Engineer: A tryptophan sits among the strands of a site on N-acetylneuraminate anomerase from Pasteurellaceae, our target for a 73-residue minibinder.

Target: MLFGNLDRDDYAVGLPSVFARLCGKLKSLDLVNLSLGWQDLEEGIRMNVMELESSPAEGKAAEIHRKMIDIHLLIQGEEMIEYGLISPDLSLYNEYNEADDYQISEVIEDKNQLFLTPNSFAIFMPYEPHKPVNSVNGNKKLKKIVVKVPLEAVI

Starting binder: GRFTPEELAEIRAALAEARERKGDDVKITLDADGDNYIVTIELDPDDVRQLSYAAAAGSFEDHFAEIKAFLDQ

In silico complex, binder last:
């Protein structure tokens, strides 16, 4: 998991080169006015631009991916993301959905929290549990991007 | 939580029907992030409409009715 903010001049210094390049492309966009829906960030790298409403973390499921790396970028609003860093016990998860590359659990082992403000980004590797779109100060509208990066593009 | 496999099948069937009615140039997707489900209709690159909400905020029947009404626009 990597966490930072595009407003810092040095946001890319500690990033692997693929993520530094993709975050640079994101920073160059007019994010507030970016069209909703799936679109290309570059050839082979898709992103989903969404307007969502935050909700309490309690009772929601966390997810893991096996093939894709997630870059979560908050454009407007506030978001808390719960996540885990230890290798997940897959017996806590439902059957892997191969078509959509996910499986879910109500439990995050050794749970942590991220508090995102505008231009904050969080990067989750395959098998890193995450539960996004959680309330910080009550349920509020937010705008965010999720970039799907094939693991092969990094290794 | 998320929709069950049976509930997802009903939603996907409704999306398929809407695609047939609206024609090949309209893009309709179902996505999720956390507990939010997102239905997106792209009529053209400059006309993209989206319905989103947290699944825990109501019953599947209410959400499905809302999705169907949104698809009929």
């Amino acid at each position: 998991m990597l966490f930072g903010n595009l407003d810092r001049d040095d946001y890319a210094v500690g990033l692997p080169s693929v993520f530094a390049r993709l975050c640079g492309k994101l920073k160059s966009l007019d994010l507030v006015n970016l069209s909703l829906g799936w679109q290309d960030l570059e050839e082979g790298i898709r992103m989903n631009v969404m307007e969502l409403e935050s909700s309490p973390a309690e009772g929601k499921a966390a997810e893991i991916h096996r093939k894709m790396i997630d870059i979560h970028l908050l454009i407007q609003g506030e978001e808390m993301i719960e996540y885990g860093l230890i290798s997940p016990d897959l017996s806590l998860y439902n059957e892997y959905n191969e078509a959509d590359d996910y499986q879910i659990s109500e439990v995050i082992e050794d749970k942590n929290q991220l508090f995102l403000t505008p231009n904050s980004f969080a990067i989750f590797m395959p098998y890193e549990p995450h539960k996004p779109v959680n309330s910080v100060n009550g349920n509020k509208k937010l705008k965010k991007i999720v970039v799907k990066v094939p693991l092969e593009a990094v290794i | 939580g998320r929709f069950t496999p049976e509930e997802l099948a009903e939603i996907r069937a409704a999306l398929a029907e809407a695609r047939e009615r609206k024609g090949d140039d309209v893009k309709i997707t179902l996505d999720a992030d956390g507990d939010n489900y997102i239905v997106t209709i792209e009529l053209d690159p400059d006309d993209v409409r989206q319905l989103s909400y947290a699944a825990a905020a109501g019953s599947f029947e209410d959400h499905f009715a809302e999705i169907k009404a949104f698809l009929d626009q």

How do they meet?

Analyst: All structures and binding effects here are computed rather than measured, and may be mistaken. Binder D31 hydrogen-bonds to that tryptophan, target W38. Binder D33 and I38 cover the target's hydrophobic M50 and L52, while binder N36, Q50 and S52 hydrogen-bond to its backbone. Binder R2 and R12 form salt bridges with target E63 and D100, respectively.

Engineer: With the start as the running best, what do the binder swaps R2Y/D31Y/N36K do?

Analyst: They are computed to be very unfavorable. Tyrosine cannot keep binder R2's salt bridge, and the other swaps replace small hydrogen-bonding groups facing target W38 and E53. The design has no reliable placement, so the cause is uncertain.

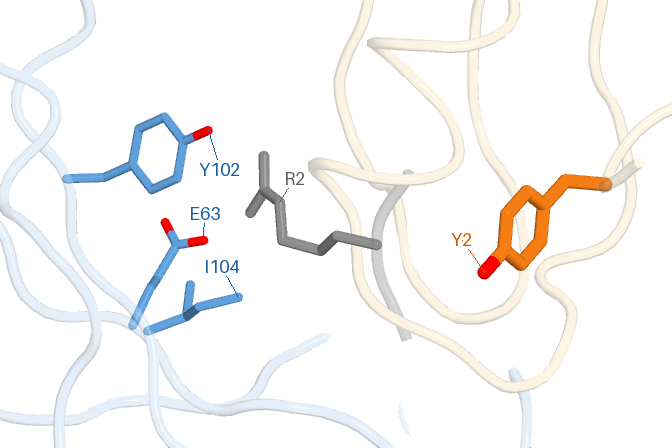
R2Y beside target E63, Y102 and I104, with the old side chain gray, the new one orange and target residues blue. Each close-up shows one of several predicted models, with close polar atoms joined by dashes; the text counts only contacts that most of the models share.

Engineer: What about N36Y/D62E?

Analyst: That design is predicted to bind much more weakly, with its position unresolved. Binder D62, in the second helix, has no lasting target contact, so suspicion falls on the tyrosine, which may be too large beside target L52.

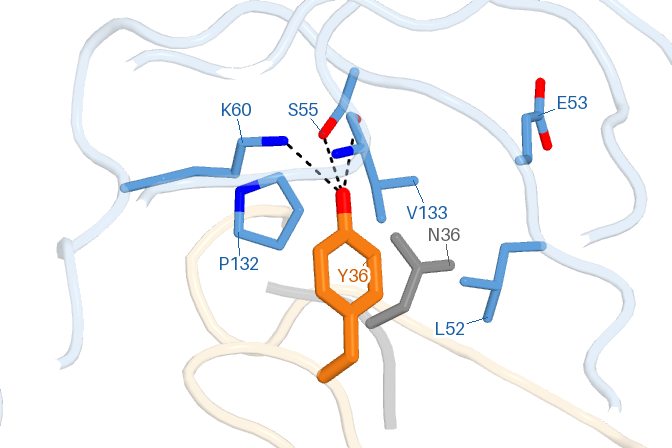
N36Y near target L52, E53 and K60.

Engineer: And L8P/D31L/N36D/S52D?

Analyst: The set is predicted to be harmful, and its contacts are uncertain. Proline may disturb the binder's first helix, and leucine cannot hydrogen-bond to target W38.

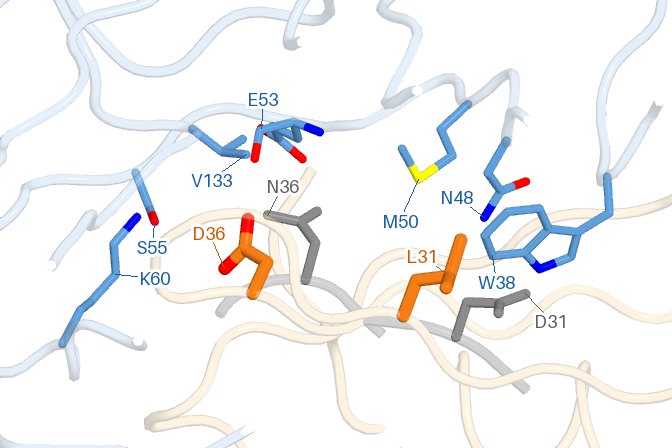
N36D/D31L near target W38, M50 and E53.

Engineer: How does R12E/D33N/I38V/V48I fare?

Analyst: Much weaker binding is predicted, with no dependable arrangement. The swaps reverse the charge facing target D100, neutralize the one facing target K144 and resize hydrophobic side chains on the binder's strands. Any of these could contribute.

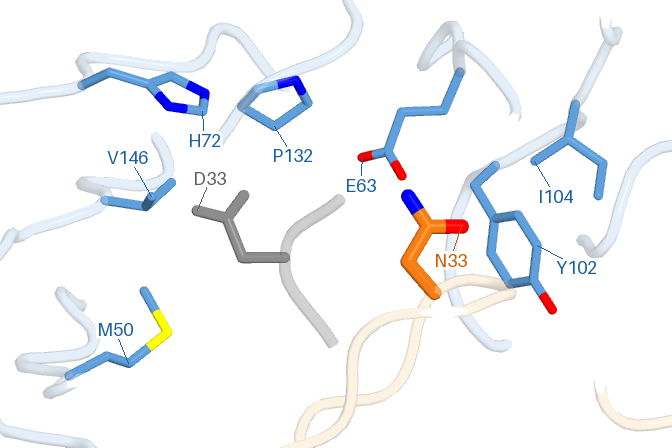
D33N near target M50, E63 and P132.

Engineer: What happens with D31N/D35W/S52L?

Analyst: It is computed to be strongly unfavorable. Tryptophan adds bulk to the binder loop beside target K60, and leucine lacks the hydroxyl that bonds to target E51's backbone. Where the new side chains settle is unclear.

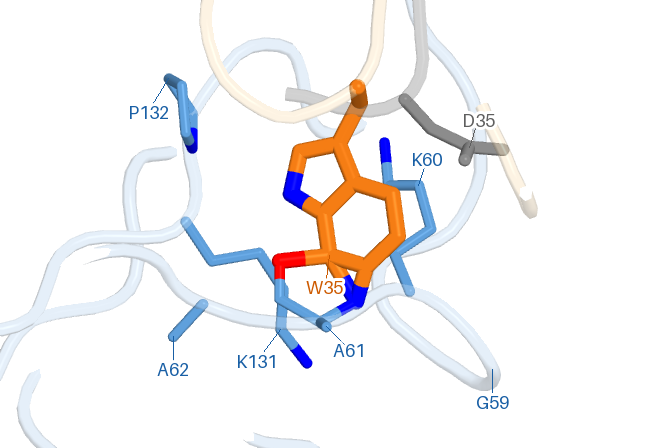
D35W near target K60, A61 and P132.

Engineer: And D33T/D35E?

Analyst: The pair is predicted to be very harmful, leaving the complex ill-defined. Threonine gives up the charge paired with target K144 and may be too short to compensate through hydrophobic contact. Glutamate meanwhile lengthens the side chain beside target K60.

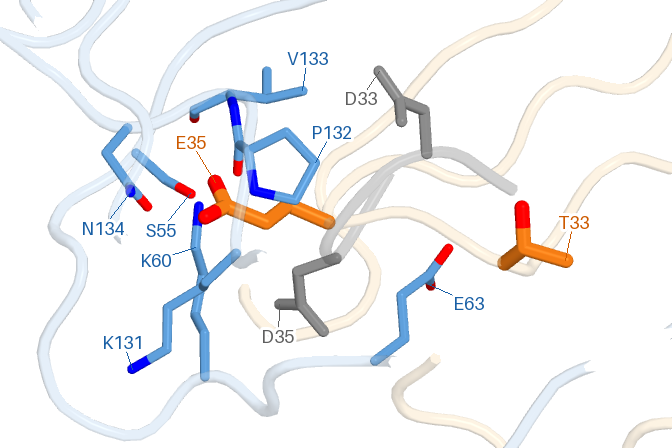
D33T/D35E near target K60, P132 and V133.

Engineer: What comes of D31E/G34P/D35R?

Analyst: This design is predicted to bind far more weakly and cannot be placed with confidence. Proline may forbid a loop shape that glycine allows, and arginine brings positive charge toward target K60.

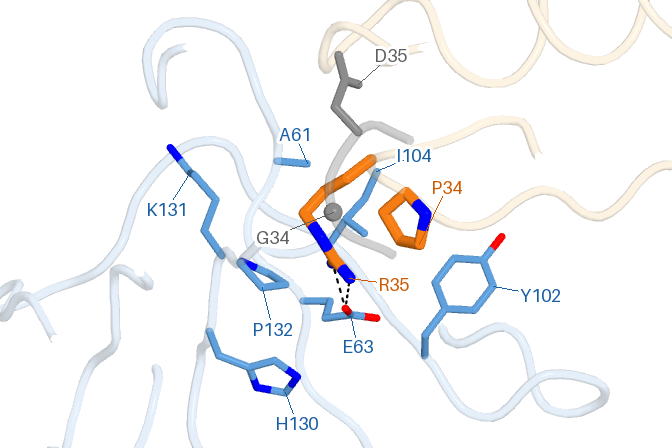
D35R/G34P near target A61, E63 and P132.

Engineer: How about D33L/Q50E/S52D?

Analyst: It is computed to be highly unfavorable, with no trustworthy geometry. Leucine removes the charge facing target K144. Binder Q50 and S52 both hydrogen-bond to target E51's backbone, and carboxylates there would lose the ability to donate and might repel that glutamate.

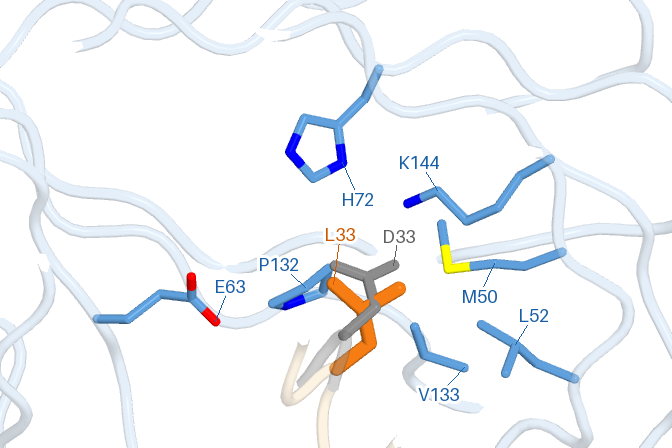
D33L near target M50, L52 and K144.

Engineer: And A32P/D33L/I38V?

Analyst: This design is predicted to bind much more tightly and becomes the running best. On the binder's first strand, P32 gains contact with target Y102. Binder L33 loses the salt bridge but still meets target M50, L52, P132 and V133, a nonpolar patch that plausibly suits leucine, and no longer holds a negative charge near target E79.

Binder V38 keeps isoleucine's partners, and G34's backbone gains a hydrogen bond to target E63, while binder R2 shifts to target G59 and E106. Both D33L and I38V also appear in unfavorable designs, so the credit belongs to the combination.

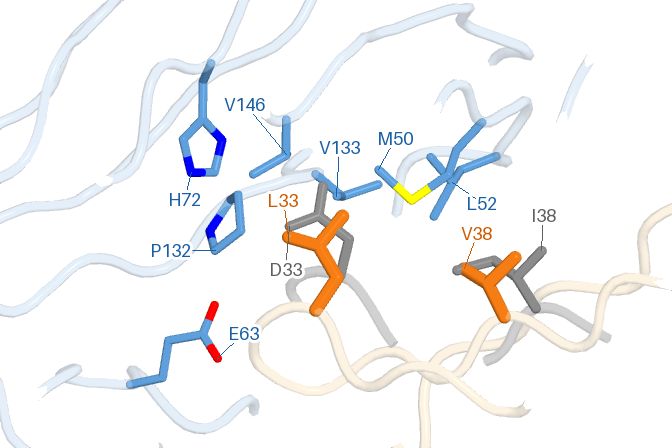
D33L/I38V near target M50, L52, P132 and V133.

Engineer: On that background, what does R2E/R12W do?

Analyst: It is predicted to be very harmful, and the binder's placement becomes doubtful. Neither replacement can keep the salt bridges to target E106 and D100, suggesting that this acidic region prefers positive partners.

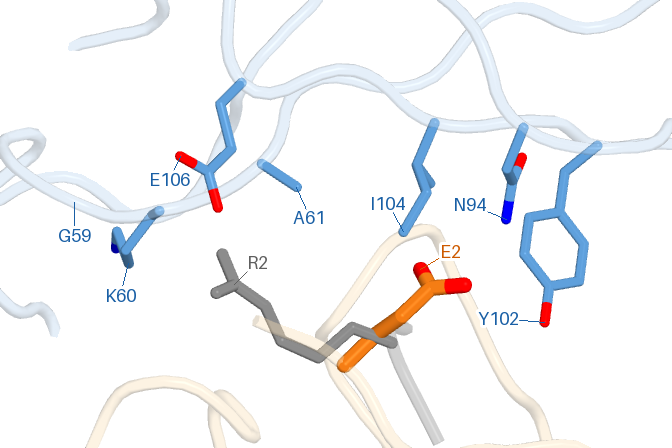
R2E near target G59, Y102 and E106.

Engineer: What about K22Y/D35S/A54N/A57R?

Analyst: The set is computed to be favorable and is carried forward. Binder N54 gains a hydrogen bond to target S55, and binder R57 bonds to the backbone of target P56 and E58. Longer polar side chains seem to reach a loop that the alanines hardly engage, though no swap is isolated.

Binder S35 keeps the hydrogen bond to target A61's backbone, and binder L33 adds contact with target K144. Binder Y22, like the lysine it replaces, makes no persistent contact.

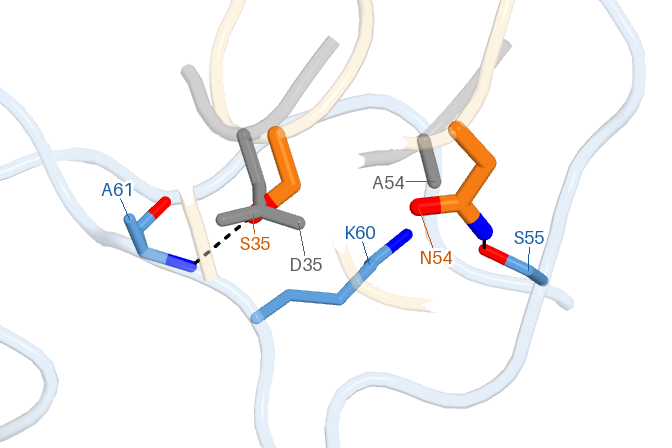
D35S/A54N near target S55, K60 and A61.

Engineer: How does V48F/S52V compare?

Analyst: Far weaker binding is predicted, without a settled arrangement. On the binder's third strand, phenylalanine may crowd target L36, where valine fits, while S52V replaces a hydroxyl that only grazes the target.

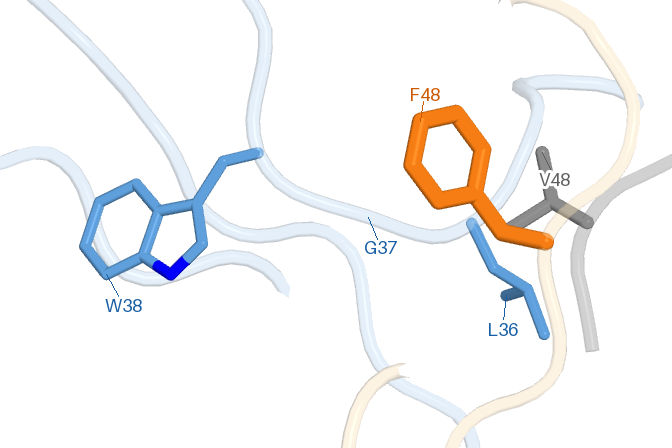
V48F near target L36, G37 and W38.

Engineer: And V38I/A56L?

Analyst: These swaps are computed to be very unfavorable. Binder I38 still touches target M50 and L52, and binder L56 still touches target K60. However, binder N36 loses target L52, and binder R57 loses its bond to target P56. Extra bulk may displace neighbors, but the contacts hardly explain so large an effect.

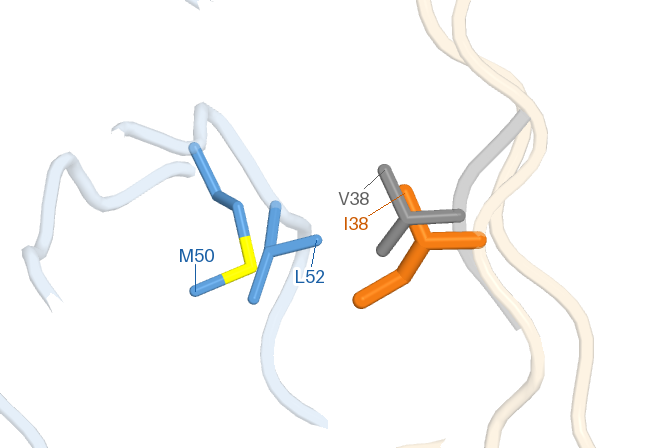
V38I beside target M50 and L52.

Engineer: What does S35D/R57P do?

Analyst: It is predicted to be harmful. Binder D35 preserves serine's contacts, but proline loses arginine's hydrogen bonds to target P56 and E58, the likelier cause. Binder N36 and V38 also slip off target L52.

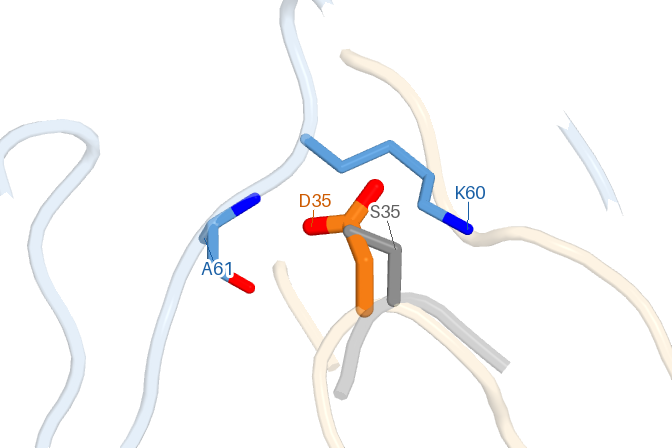
S35D beside target K60 and A61.

Engineer: And R2M/G34A/R57E?

Analyst: The design is predicted to bind more weakly. In the running best, binder R2 again pairs with target E63 and touches A61, Y102 and I104, of which methionine keeps only I104. Binder A34 retains the backbone bond to target E63, but binder E57 merely brushes the target loop. Losing either arginine could matter.

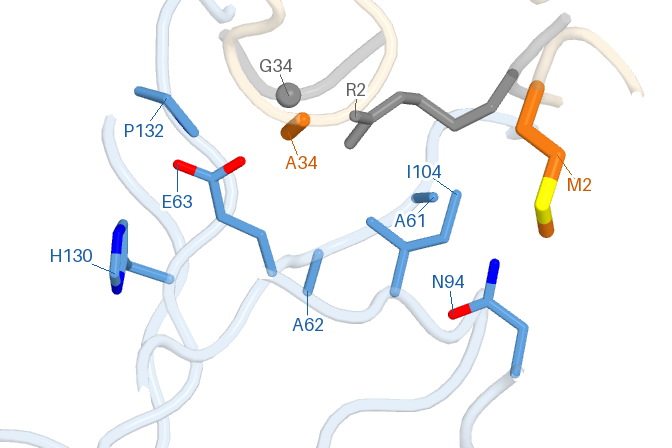
R2M/G34A near target A61, E63 and I104.

Engineer: How about P32A/R57H?

Analyst: That pair is computed to be unfavorable. Alanine loses proline's contact with target Y102, and histidine, perhaps too short, loses the bonds to target P56 and E58. Binder N36 and V38 again leave target L52.

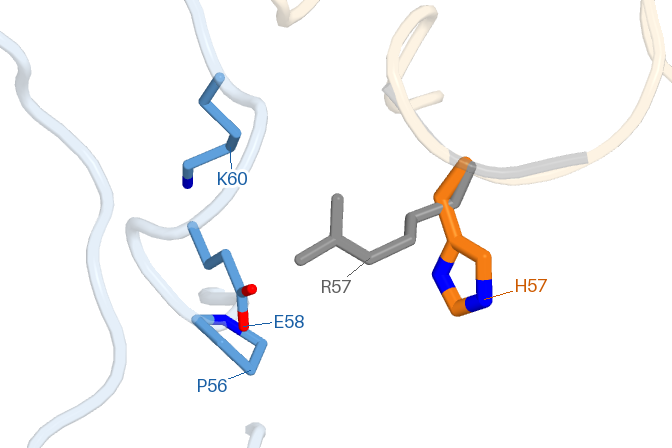
R57H near target P56, E58 and K60.

Engineer: What happens with N36H/Y53L?

Analyst: It is predicted to be helpful and becomes the running best. On the binder's second strand, H36 keeps contact with target L52, adds V133 and K60, and hydrogen-bonds to that lysine. A compact polar ring may suit this gap better than the lysine, tyrosine or aspartate of earlier combinations.

Binder position 53 has no stable target contact before or after, though an indirect effect is possible. Binder L33 and S52 gain target V146 and L52, respectively, while binder R12 loses its salt bridge.

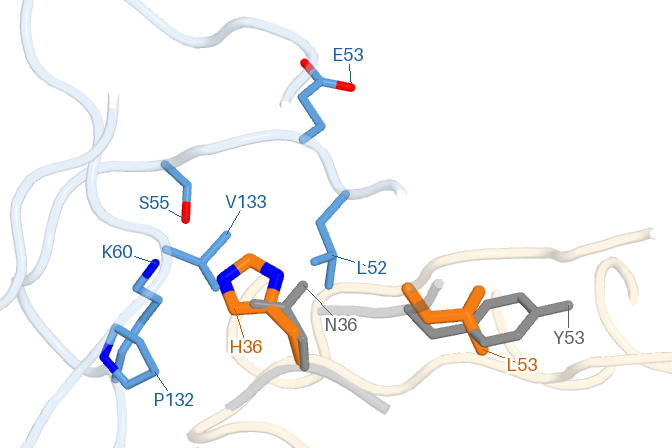
N36H/Y53L with target L52, K60 and V133.

Engineer: And Q50F/S52I/A56D?

Analyst: This design is predicted to bind much more weakly, and its new contacts cannot be trusted. Phenylalanine cannot reproduce glutamine's hydrogen bonds to the backbone of target V49 and E51. The other swaps enlarge small residues lying against target L52 and K60.

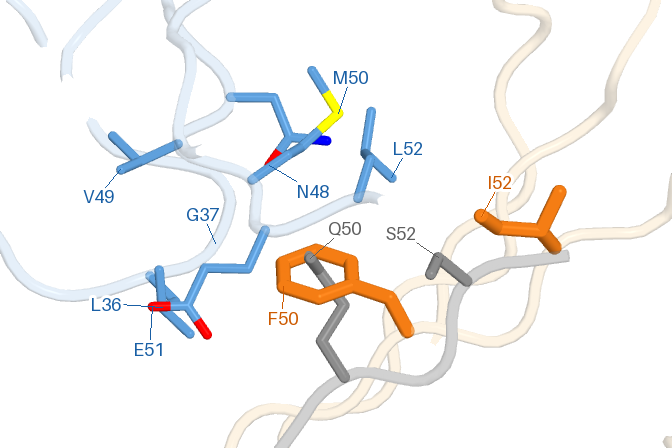
Q50F/S52I near target L36, V49, E51 and L52.

Engineer: What about G34N/V48N/N54E?

Analyst: It is computed to be strongly unfavorable, with no clear binding geometry. The swaps may strain the binder's glycine loop, set a polar amide against target L36 and disturb the hydrogen bond to target S55.

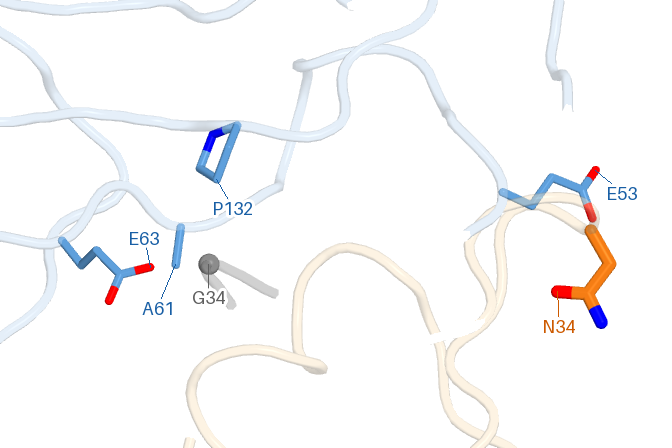
G34N near target A61, E63 and P132.

Engineer: Which design is best overall?

Analyst: The one carrying K22Y/A32P/D33L/D35S/N36H/I38V/Y53L/A54N/A57R, which is predicted to bind much more tightly than the start, with a confidently modelled interface.

Final binder: GRFTPEELAEIRAALAEARERYGDDVKITLDPLGSHYVVTIELDPDDVRQLSLNAARGSFEDHFAEIKAFLDQ

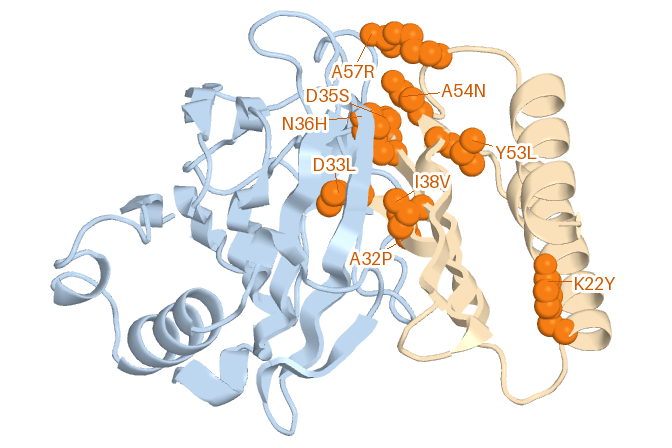
The whole final complex, with the target pale blue, the binder pale orange and side chains that differ from the start as orange spheres.

Engineer: What does this target want from a binder?

Analyst: The predictions favor a hydrophobic center ringed by hydrogen bonds, although each preference is inferred from grouped swaps. Binder L33 and V38 supply modest aliphatic side chains for the patch around target M50, and binder H36 adds a small polar ring between target L52, V133 and K60. Binder V48 suits target L36, and proline at binder position 32 may support the neighboring leucine.

Around that center, they favor binder D31 bonding to target W38, binder N54 to target S55, and binder S35, Q50 and R57 to the target's backbone. Binder R2 supplies positive charge for target E63, which also bonds to binder G34's backbone.

They disfavor combinations that add bulk at binder positions 38, 48, 52 or 56, put acids on the third strand, place proline at 34, or remove the arginine at 2 or 57.